Fitting a minibinder to 5-carboxymethyl-2-hydroxymuconate isomerase

How can one small protein satisfy both a strand and a helical surface? This site on 5-carboxymethyl-2-hydroxymuconate isomerase presents both. The strand offers backbone groups whose hydrogen bonds demand precise geometry, while the helices mix nonpolar side chains with charged ones that are costly to take out of water.

The target sequence is: MVPEVLLTIDIVPLDQTMDEKVLLELIAPCLNRLKALKGSFDRNTDIQPSVGQYAQEDGSEKLTARVVLLISVGMQRALHLQQVFEAYHALLSYELPACLVNAHSEILRFQ

The starting binder, 71 residues long, is: MSRRRRVTYTHTVEVDGRRETGISSQVVDGDSPRAKANFAEIYELLLAVEANGDNLTDEQFDRMIAAGRNL

Predicted structure:
């Protein structure tokens, strides 16, 4: 049984009137970097952002681009990958000043 | 004073049936020489993987982690 790392990234534009196509174009470079990172572990999964209205922590709904990754690695690599995602999240947050970038990772030991 | 941005990352790991959630928070001044050097390190490692299709080594993982924690 190989652990999986689940990474969820929510990219919420500060300008909530932004067109969904414009949001997708804005985040495209960061998705390419995520593909490079993911390609090191699991080449079969495409990154597929979901754009729409997503519930926020306070219960409001906001235009959000959500990216979900599931990467199968051994446990030692899974722990390192969570920390690598921390570094990637910091880079992404700085490169997208027009957005709020939320990230969460979880190691799933079974399934 | 330059504009600073708080970056908050959460992670959850399950060990021995226990879920533990860690929170990492730091204030990043992206215009500082320190942040620029560490972002460049992260970017160079990502470009190397993207350009060559190479997997990251354990040493490259450690370097990227250190760069992200020293912003």

Structures here are modelled, and calculation rather than experiment decides whether a change strengthens binding, weakens it or leaves it alone. Each variant is made from the best design so far, the incumbent, and compared with it.

What happens with E50N in the binder's first helix and I65R in its second?

Prediction: The pair is expected to hurt and is not kept. E50 rests against target A36, and I65 against target Q83 and V84. The variant cannot be placed reliably, so its contacts are unknown. A charged arginine may suit the nonpolar V84 poorly, but either change could be responsible.

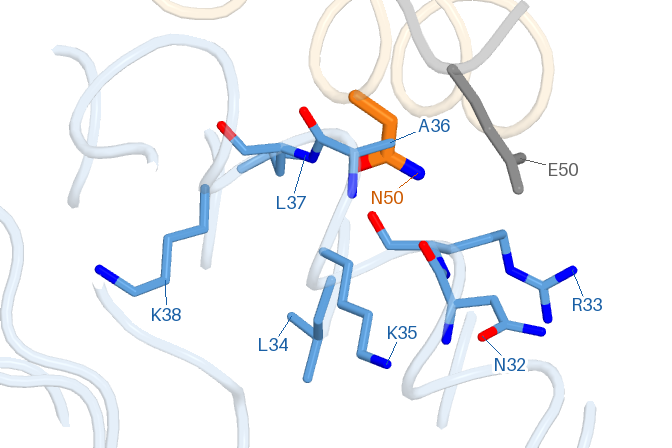
E50N near target R33, A36 and L37, with the variant overlaid on the earlier pose; the old side chain is gray, the new one orange and target residues blue. Only one of the repeated predictions is pictured each time, with dashes for its possible hydrogen bonds; the text counts only contacts that most of the models share.

How does R19Y, in the binder's second strand, fare?

Prediction: The calculation is indifferent, and the incumbent stays. The arginine's salt bridge with target E106 gives way to a glancing tyrosine contact, while binder L56 gains packing against target F41. The bridge may be worth little, or the new packing may offset its loss.

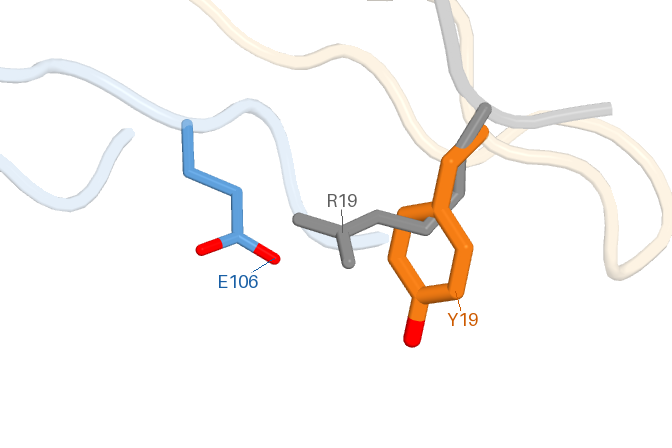
R19Y beside target E106.

What about D58T in the second helix?

Prediction: It is predicted to be neutral and is set aside. Aspartate pairs with target R77, whereas the uncharged threonine only grazes target H80. Binder R5 also loses its packing against target S93. Water competes for surface charges, which may explain why this salt bridge seems dispensable.

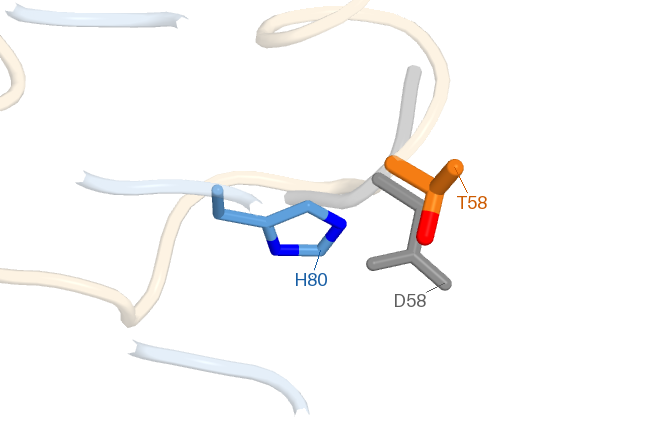
D58T near target H80, with the old binder superimposed on the new pose.

Does H11V, in the first strand, make a difference?

Prediction: Predicted affinity is about unchanged, so H11 remains. The histidine lies at the fringe of target Q82, H104 and S105. Valine generally suits strands, but this variant's placement is too uncertain to show what it touches.

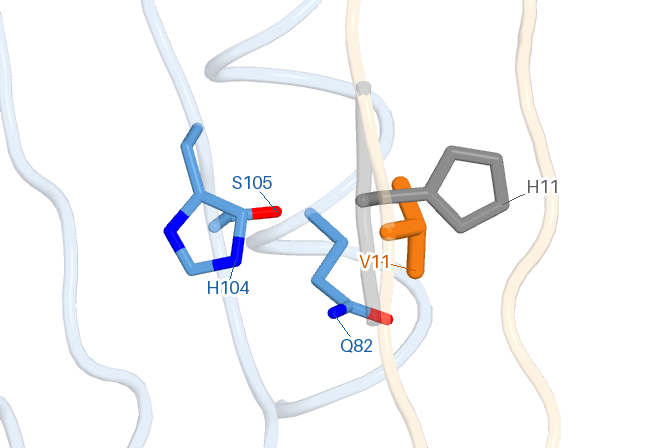
H11V with target Q82, H104 and S105.

What comes of combining S24I in the second strand with G53D in a loop?

Prediction: The combination is expected neither to help nor to hurt, and is not retained. Serine's hydrogen bond to target E86 becomes isoleucine packing against the same residue, possibly an even trade. Position 53 has no consistent target contact before or after, and binder R5 loses its packing with target S93.

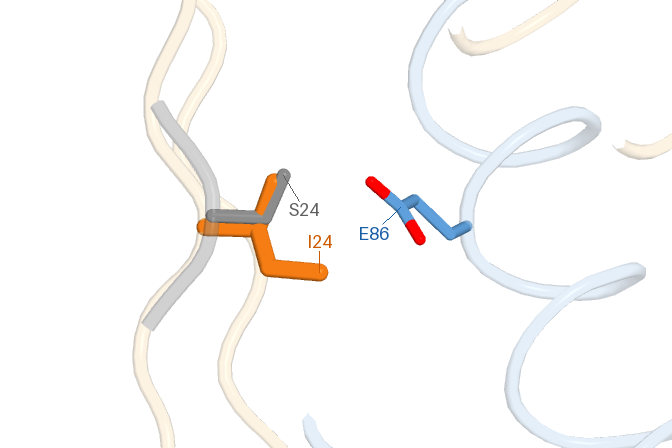
S24I next to target E86.

And E14W in the first strand, together with S24K?

Prediction: These changes are predicted to be neutral, leaving the incumbent in place. E14 only brushes target I107 and R109, and S24 hydrogen-bonds to target E86. Lysine could in principle pair with that glutamate, but no dependable model shows where either new side chain goes.

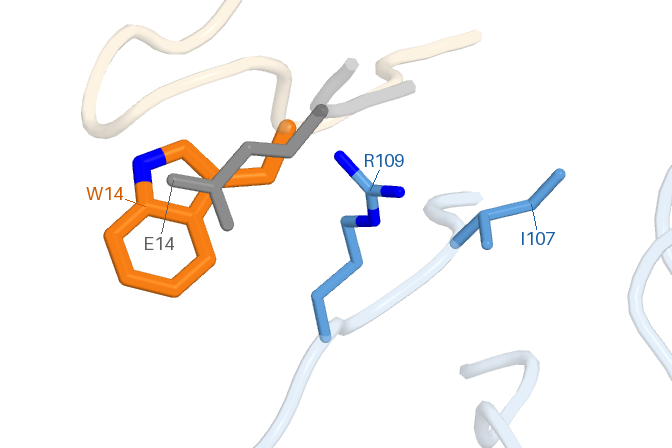
E14W near target I107 and R109.

How does the second helix take I65V?

Prediction: Computed affinity holds roughly steady, and I65 stays. Valine is a smaller version of the branched, nonpolar group that meets target Q83 and V84. Its own contacts are unresolved, but the result suggests that isoleucine's extra carbon is not essential.

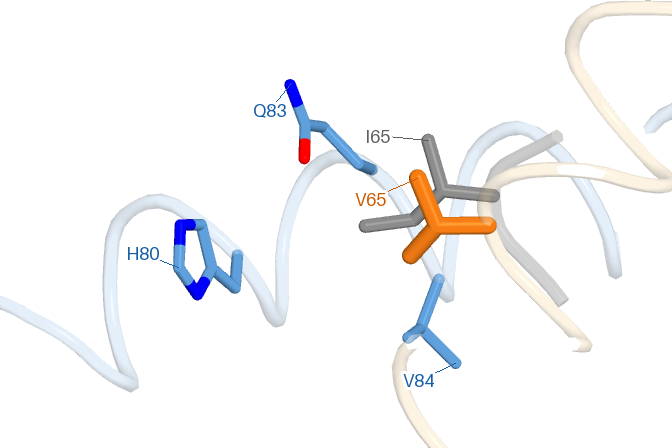
I65V with target H80, Q83 and V84.

What follows from Y9F in the first strand and L46F in the first helix?

Prediction: The calculation has no clear preference, and neither is adopted. F9 keeps the ring's packing against target F85, E86, H89 and A103 but gives up hydrogen bonds to target S105 and the Q82 backbone. F46 meets target R33, L37 and Y88, as leucine does, and binder V7 gains contact with target H89. The ring at position 9 may matter more than its hydroxyl, unless the changes compensate for each other.

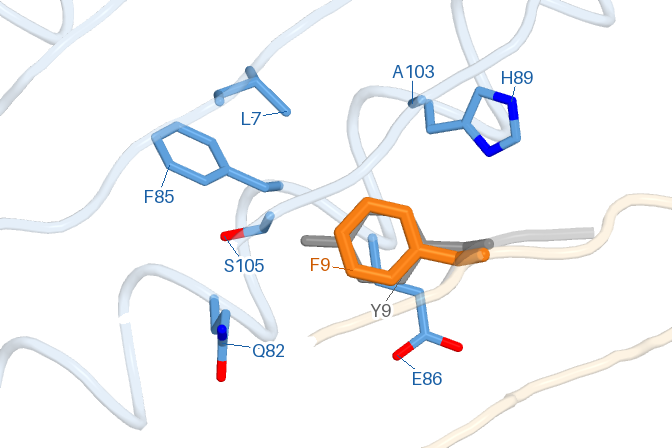
Y9F among target Q82, F85, E86, H89, A103 and S105.

Where do T10S in the first strand and D54G in the loop between the helices lead?

Prediction: The pair is favored by the calculation and becomes the incumbent. S10 preserves threonine's hydrogen bond to target H104 and its backbone pairing with target S105. Where D54 hardly reaches target S40, the G54 backbone hydrogen-bonds to it, though binder R5 loses packing against target S93. Glycine's flexibility may let the loop settle closer, but its effect is not isolated.

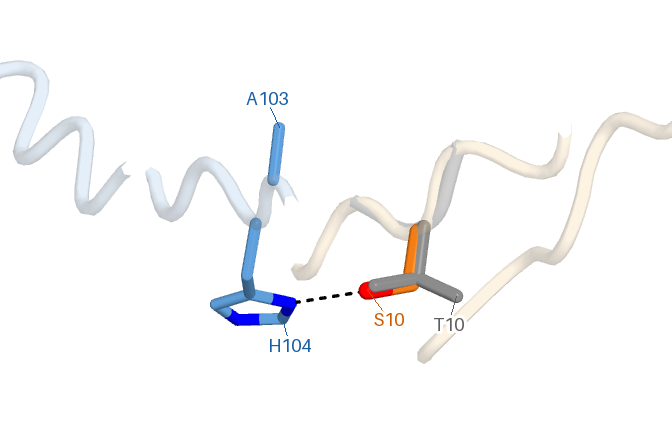
T10S beside target A103 and H104.

What is the effect of V7A in the first strand with D58E in the second helix?

Prediction: Predicted affinity decreases, and both are dropped. In the incumbent, V7 lies against target A90 and D58 forms a salt bridge with target R77. The variant has no trustworthy pose. Since position 58 tolerates threonine, lost nonpolar bulk at position 7 is a plausible cause, although the longer glutamate could also fit poorly.

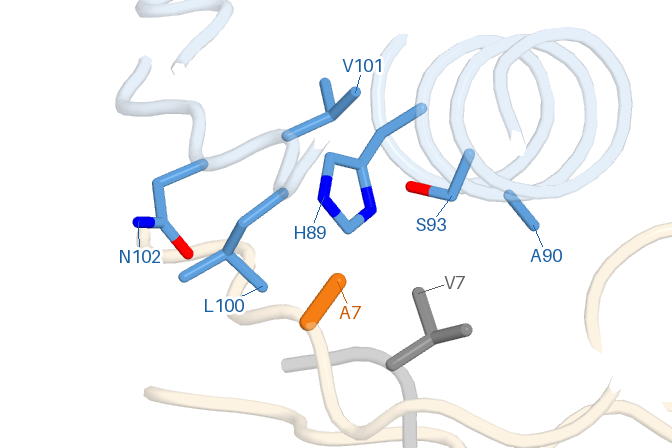
V7A near target H89, A90 and S93.

What does F39W do in the first helix?

Prediction: It is strongly disfavored by the calculation, so F39 stays. Phenylalanine nestles against target A90, L91 and Y94, a largely nonpolar patch. No reliable arrangement emerges with tryptophan, but because this is a lone change, a reasonable inference is that the patch cannot accommodate the larger ring system.

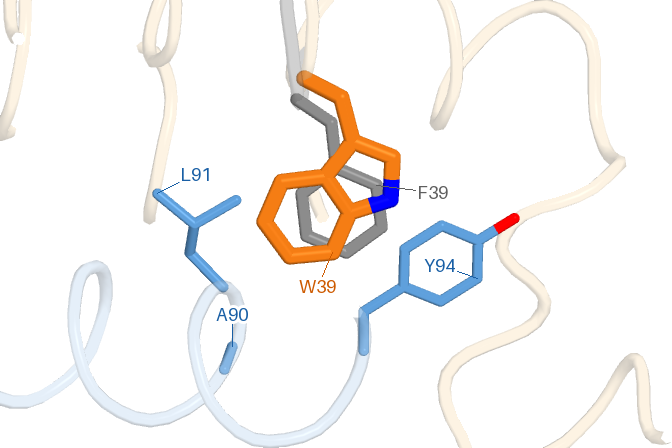
F39W with target A90, L91 and Y94.

How about G68V, toward the end of the second helix?

Prediction: The change is predicted to be beneficial and is carried forward. Glycine scarcely meets target A87, whereas valine packs against both it and target E86, apparently filling a gap. Elsewhere, binder R3 gains a hydrogen bond to the target Y94 backbone, and binder Y43 and L46 pick up target L91 and A87, respectively. Binder V7, G30 and I42 lose contacts, so the benefit may involve a wider adjustment.

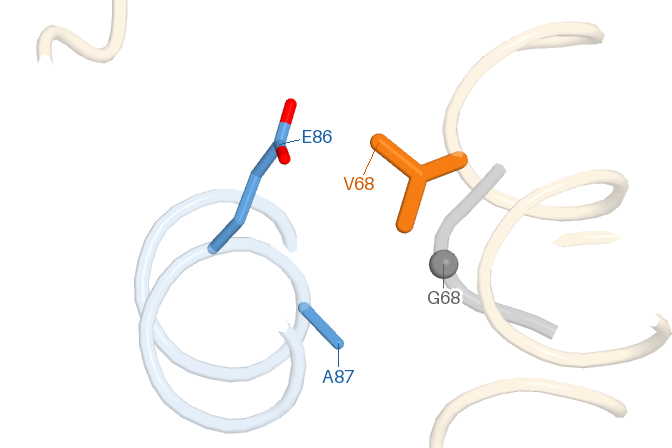
G68V beside target E86 and A87.

What if the first strand takes S10T and T12N?

Prediction: This variant is expected to hurt, and the incumbent stands. Backbone pairing with the target strand persists, and T10 adds hydrogen bonds to target A103, but N12 lacks threonine's hydrogen bond to target H104. The recently gained contacts of binder R3 and Y43 also vanish, while V7 regains target A90. Losing the strand-friendly T12 may be the cost, though the changes are not tested separately.

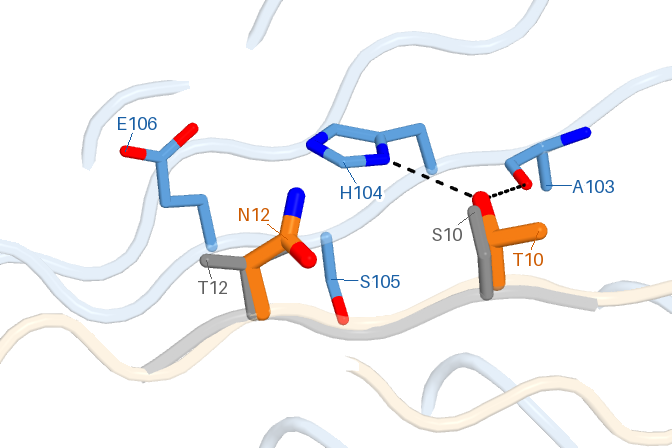
T12N and S10T along target A103, H104, S105 and E106.

How do E50D in the first helix and G54W in the following loop compare with the incumbent?

Prediction: Predicted affinity decreases sharply, and neither is kept. In this incumbent, E50 forms a salt bridge with target R33 and lies against target A36 and L37; the shorter aspartate keeps only A36. W54 spreads across target F41, R77, H80, L81 and V84. Binder R5 and R69 gain polar contacts, but E14 loses backbone pairing with target I107, and binder Y43 and V49 lose packing. The tryptophan's broad contact may come at the price of a strained loop or a shifted binder.

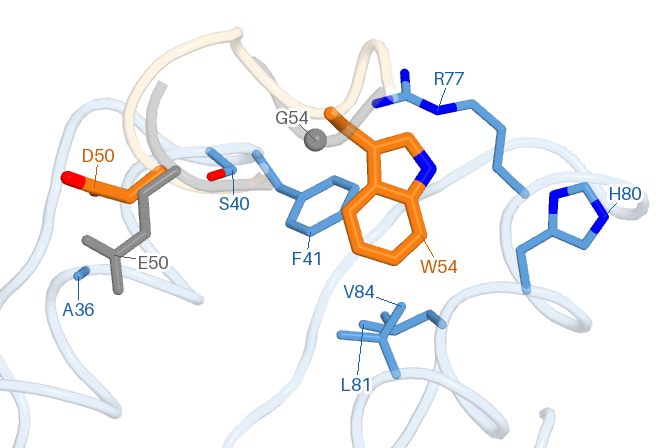
G54W and E50D with target A36, S40, F41, R77, H80, L81 and V84.

What do R5K and V7L do to the first strand?

Prediction: Together they are expected to help, and both join the incumbent. Lysine maintains arginine's hydrogen bonds to the backbone of target S93, L96 and C99. In this comparison V7 touches target S93, while L7 sits against target A90; binder Y43 loses contact with target R33. Leucine's longer reach may suit the helical surface, but the contacts do not clearly explain the gain.

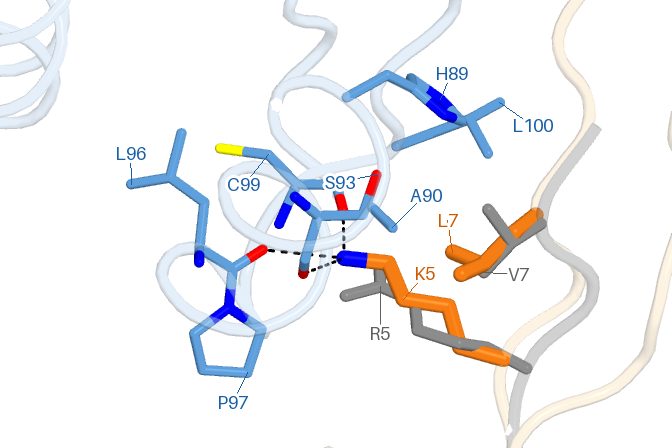
R5K and V7L near target H89, A90, S93, L96 and C99.

How does L46F behave when paired with F61K in the second helix?

Prediction: The pair is predicted to be deleterious and is discarded. L46 contacts target A87, Y88 and L91, whereas F46 contacts target R33 and Y88. F61 rests on target H80 and V84, but lysine merely skims H80, and binder E50 loses target L37. The earlier neutral variant containing L46F points toward the lost ring at position 61, although the surrounding design has since changed.

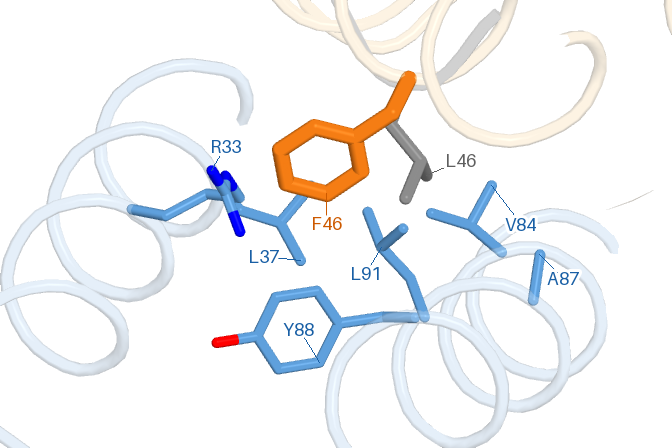
L46F among target R33, L37, A87, Y88 and L91.

What results from H11Q in the first strand and G30M in a loop?

Prediction: Predicted affinity increases, and both are retained. Histidine's marginal contact with target Q82 becomes glutamine packing, and methionine lies against target S93 and Y94, where glycine hardly reaches Y94. Binder N55 gains a hydrogen bond to target R77, and binder Y43 and F61 add packing, while V49 and E50 lose some. Both new side chains plausibly extend the interface, but their shares cannot be separated.

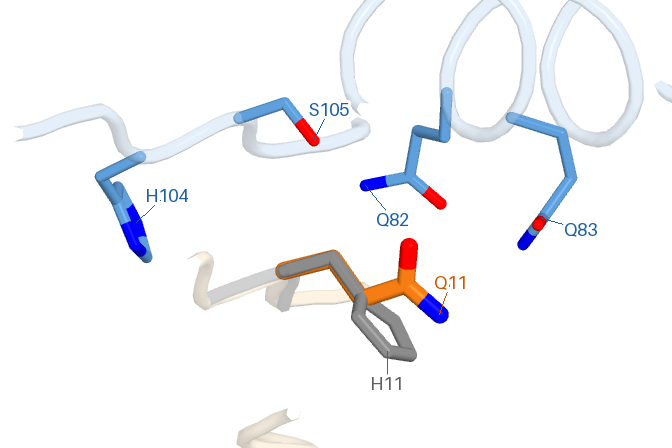
H11Q with target Q82, Q83, H104 and S105.

This last variant is the best overall. It carries R5K, V7L, T10S, H11Q, G30M, D54G and G68V, has a confidently modelled interface, and is strongly favored over the start by the calculation.

Its sequence is: MSRRKRLTYSQTVEVDGRRETGISSQVVDMDSPRAKANFAEIYELLLAVEANGGNLTDEQFDRMIAAVRNL

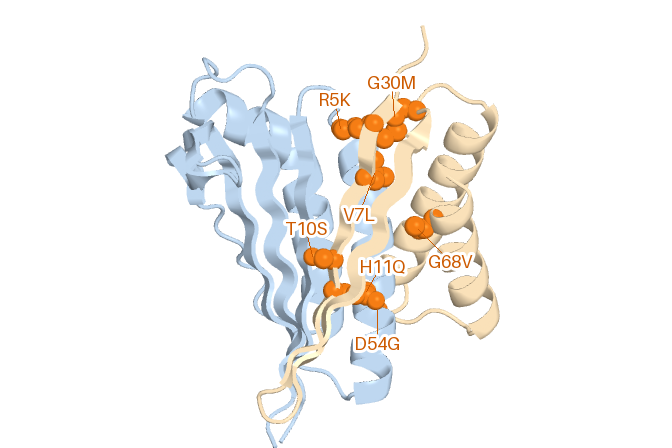
The whole final complex, with the target pale blue, the binder pale orange and side chains that differ from the start as orange spheres.

What, then, does this target want? The predictions favor a binder strand that pairs with the backbone of target A103, S105 and I107, with small hydroxyl side chains at binder positions 10 and 12 hydrogen-bonding to target H104. In the favored design, an aromatic ring at position 9 lies against target F85 and H89, and a long, positively charged donor at position 5 reaches the backbone of target S93, L96 and C99.

Against the target helices, the predictions favor nonpolar side chains of well-matched size. The clearest evidence is for phenylalanine at binder position 39 and valine at 68. Support for leucine at 7, methionine at 30 and phenylalanine at 61 comes from paired changes, as does support for glutamine at 11 and glycine at 54. The salt bridges from binder positions 19 and 58 each appear replaceable.

The calculation argues against tryptophan at binder position 39, and against bulk at 54 combined with a shorter acid at 50. More tentatively, it disfavors shrinking position 7, replacing the threonine at 12, and putting positive charge at 61 or 65, where the binder faces the helical surface around target V84.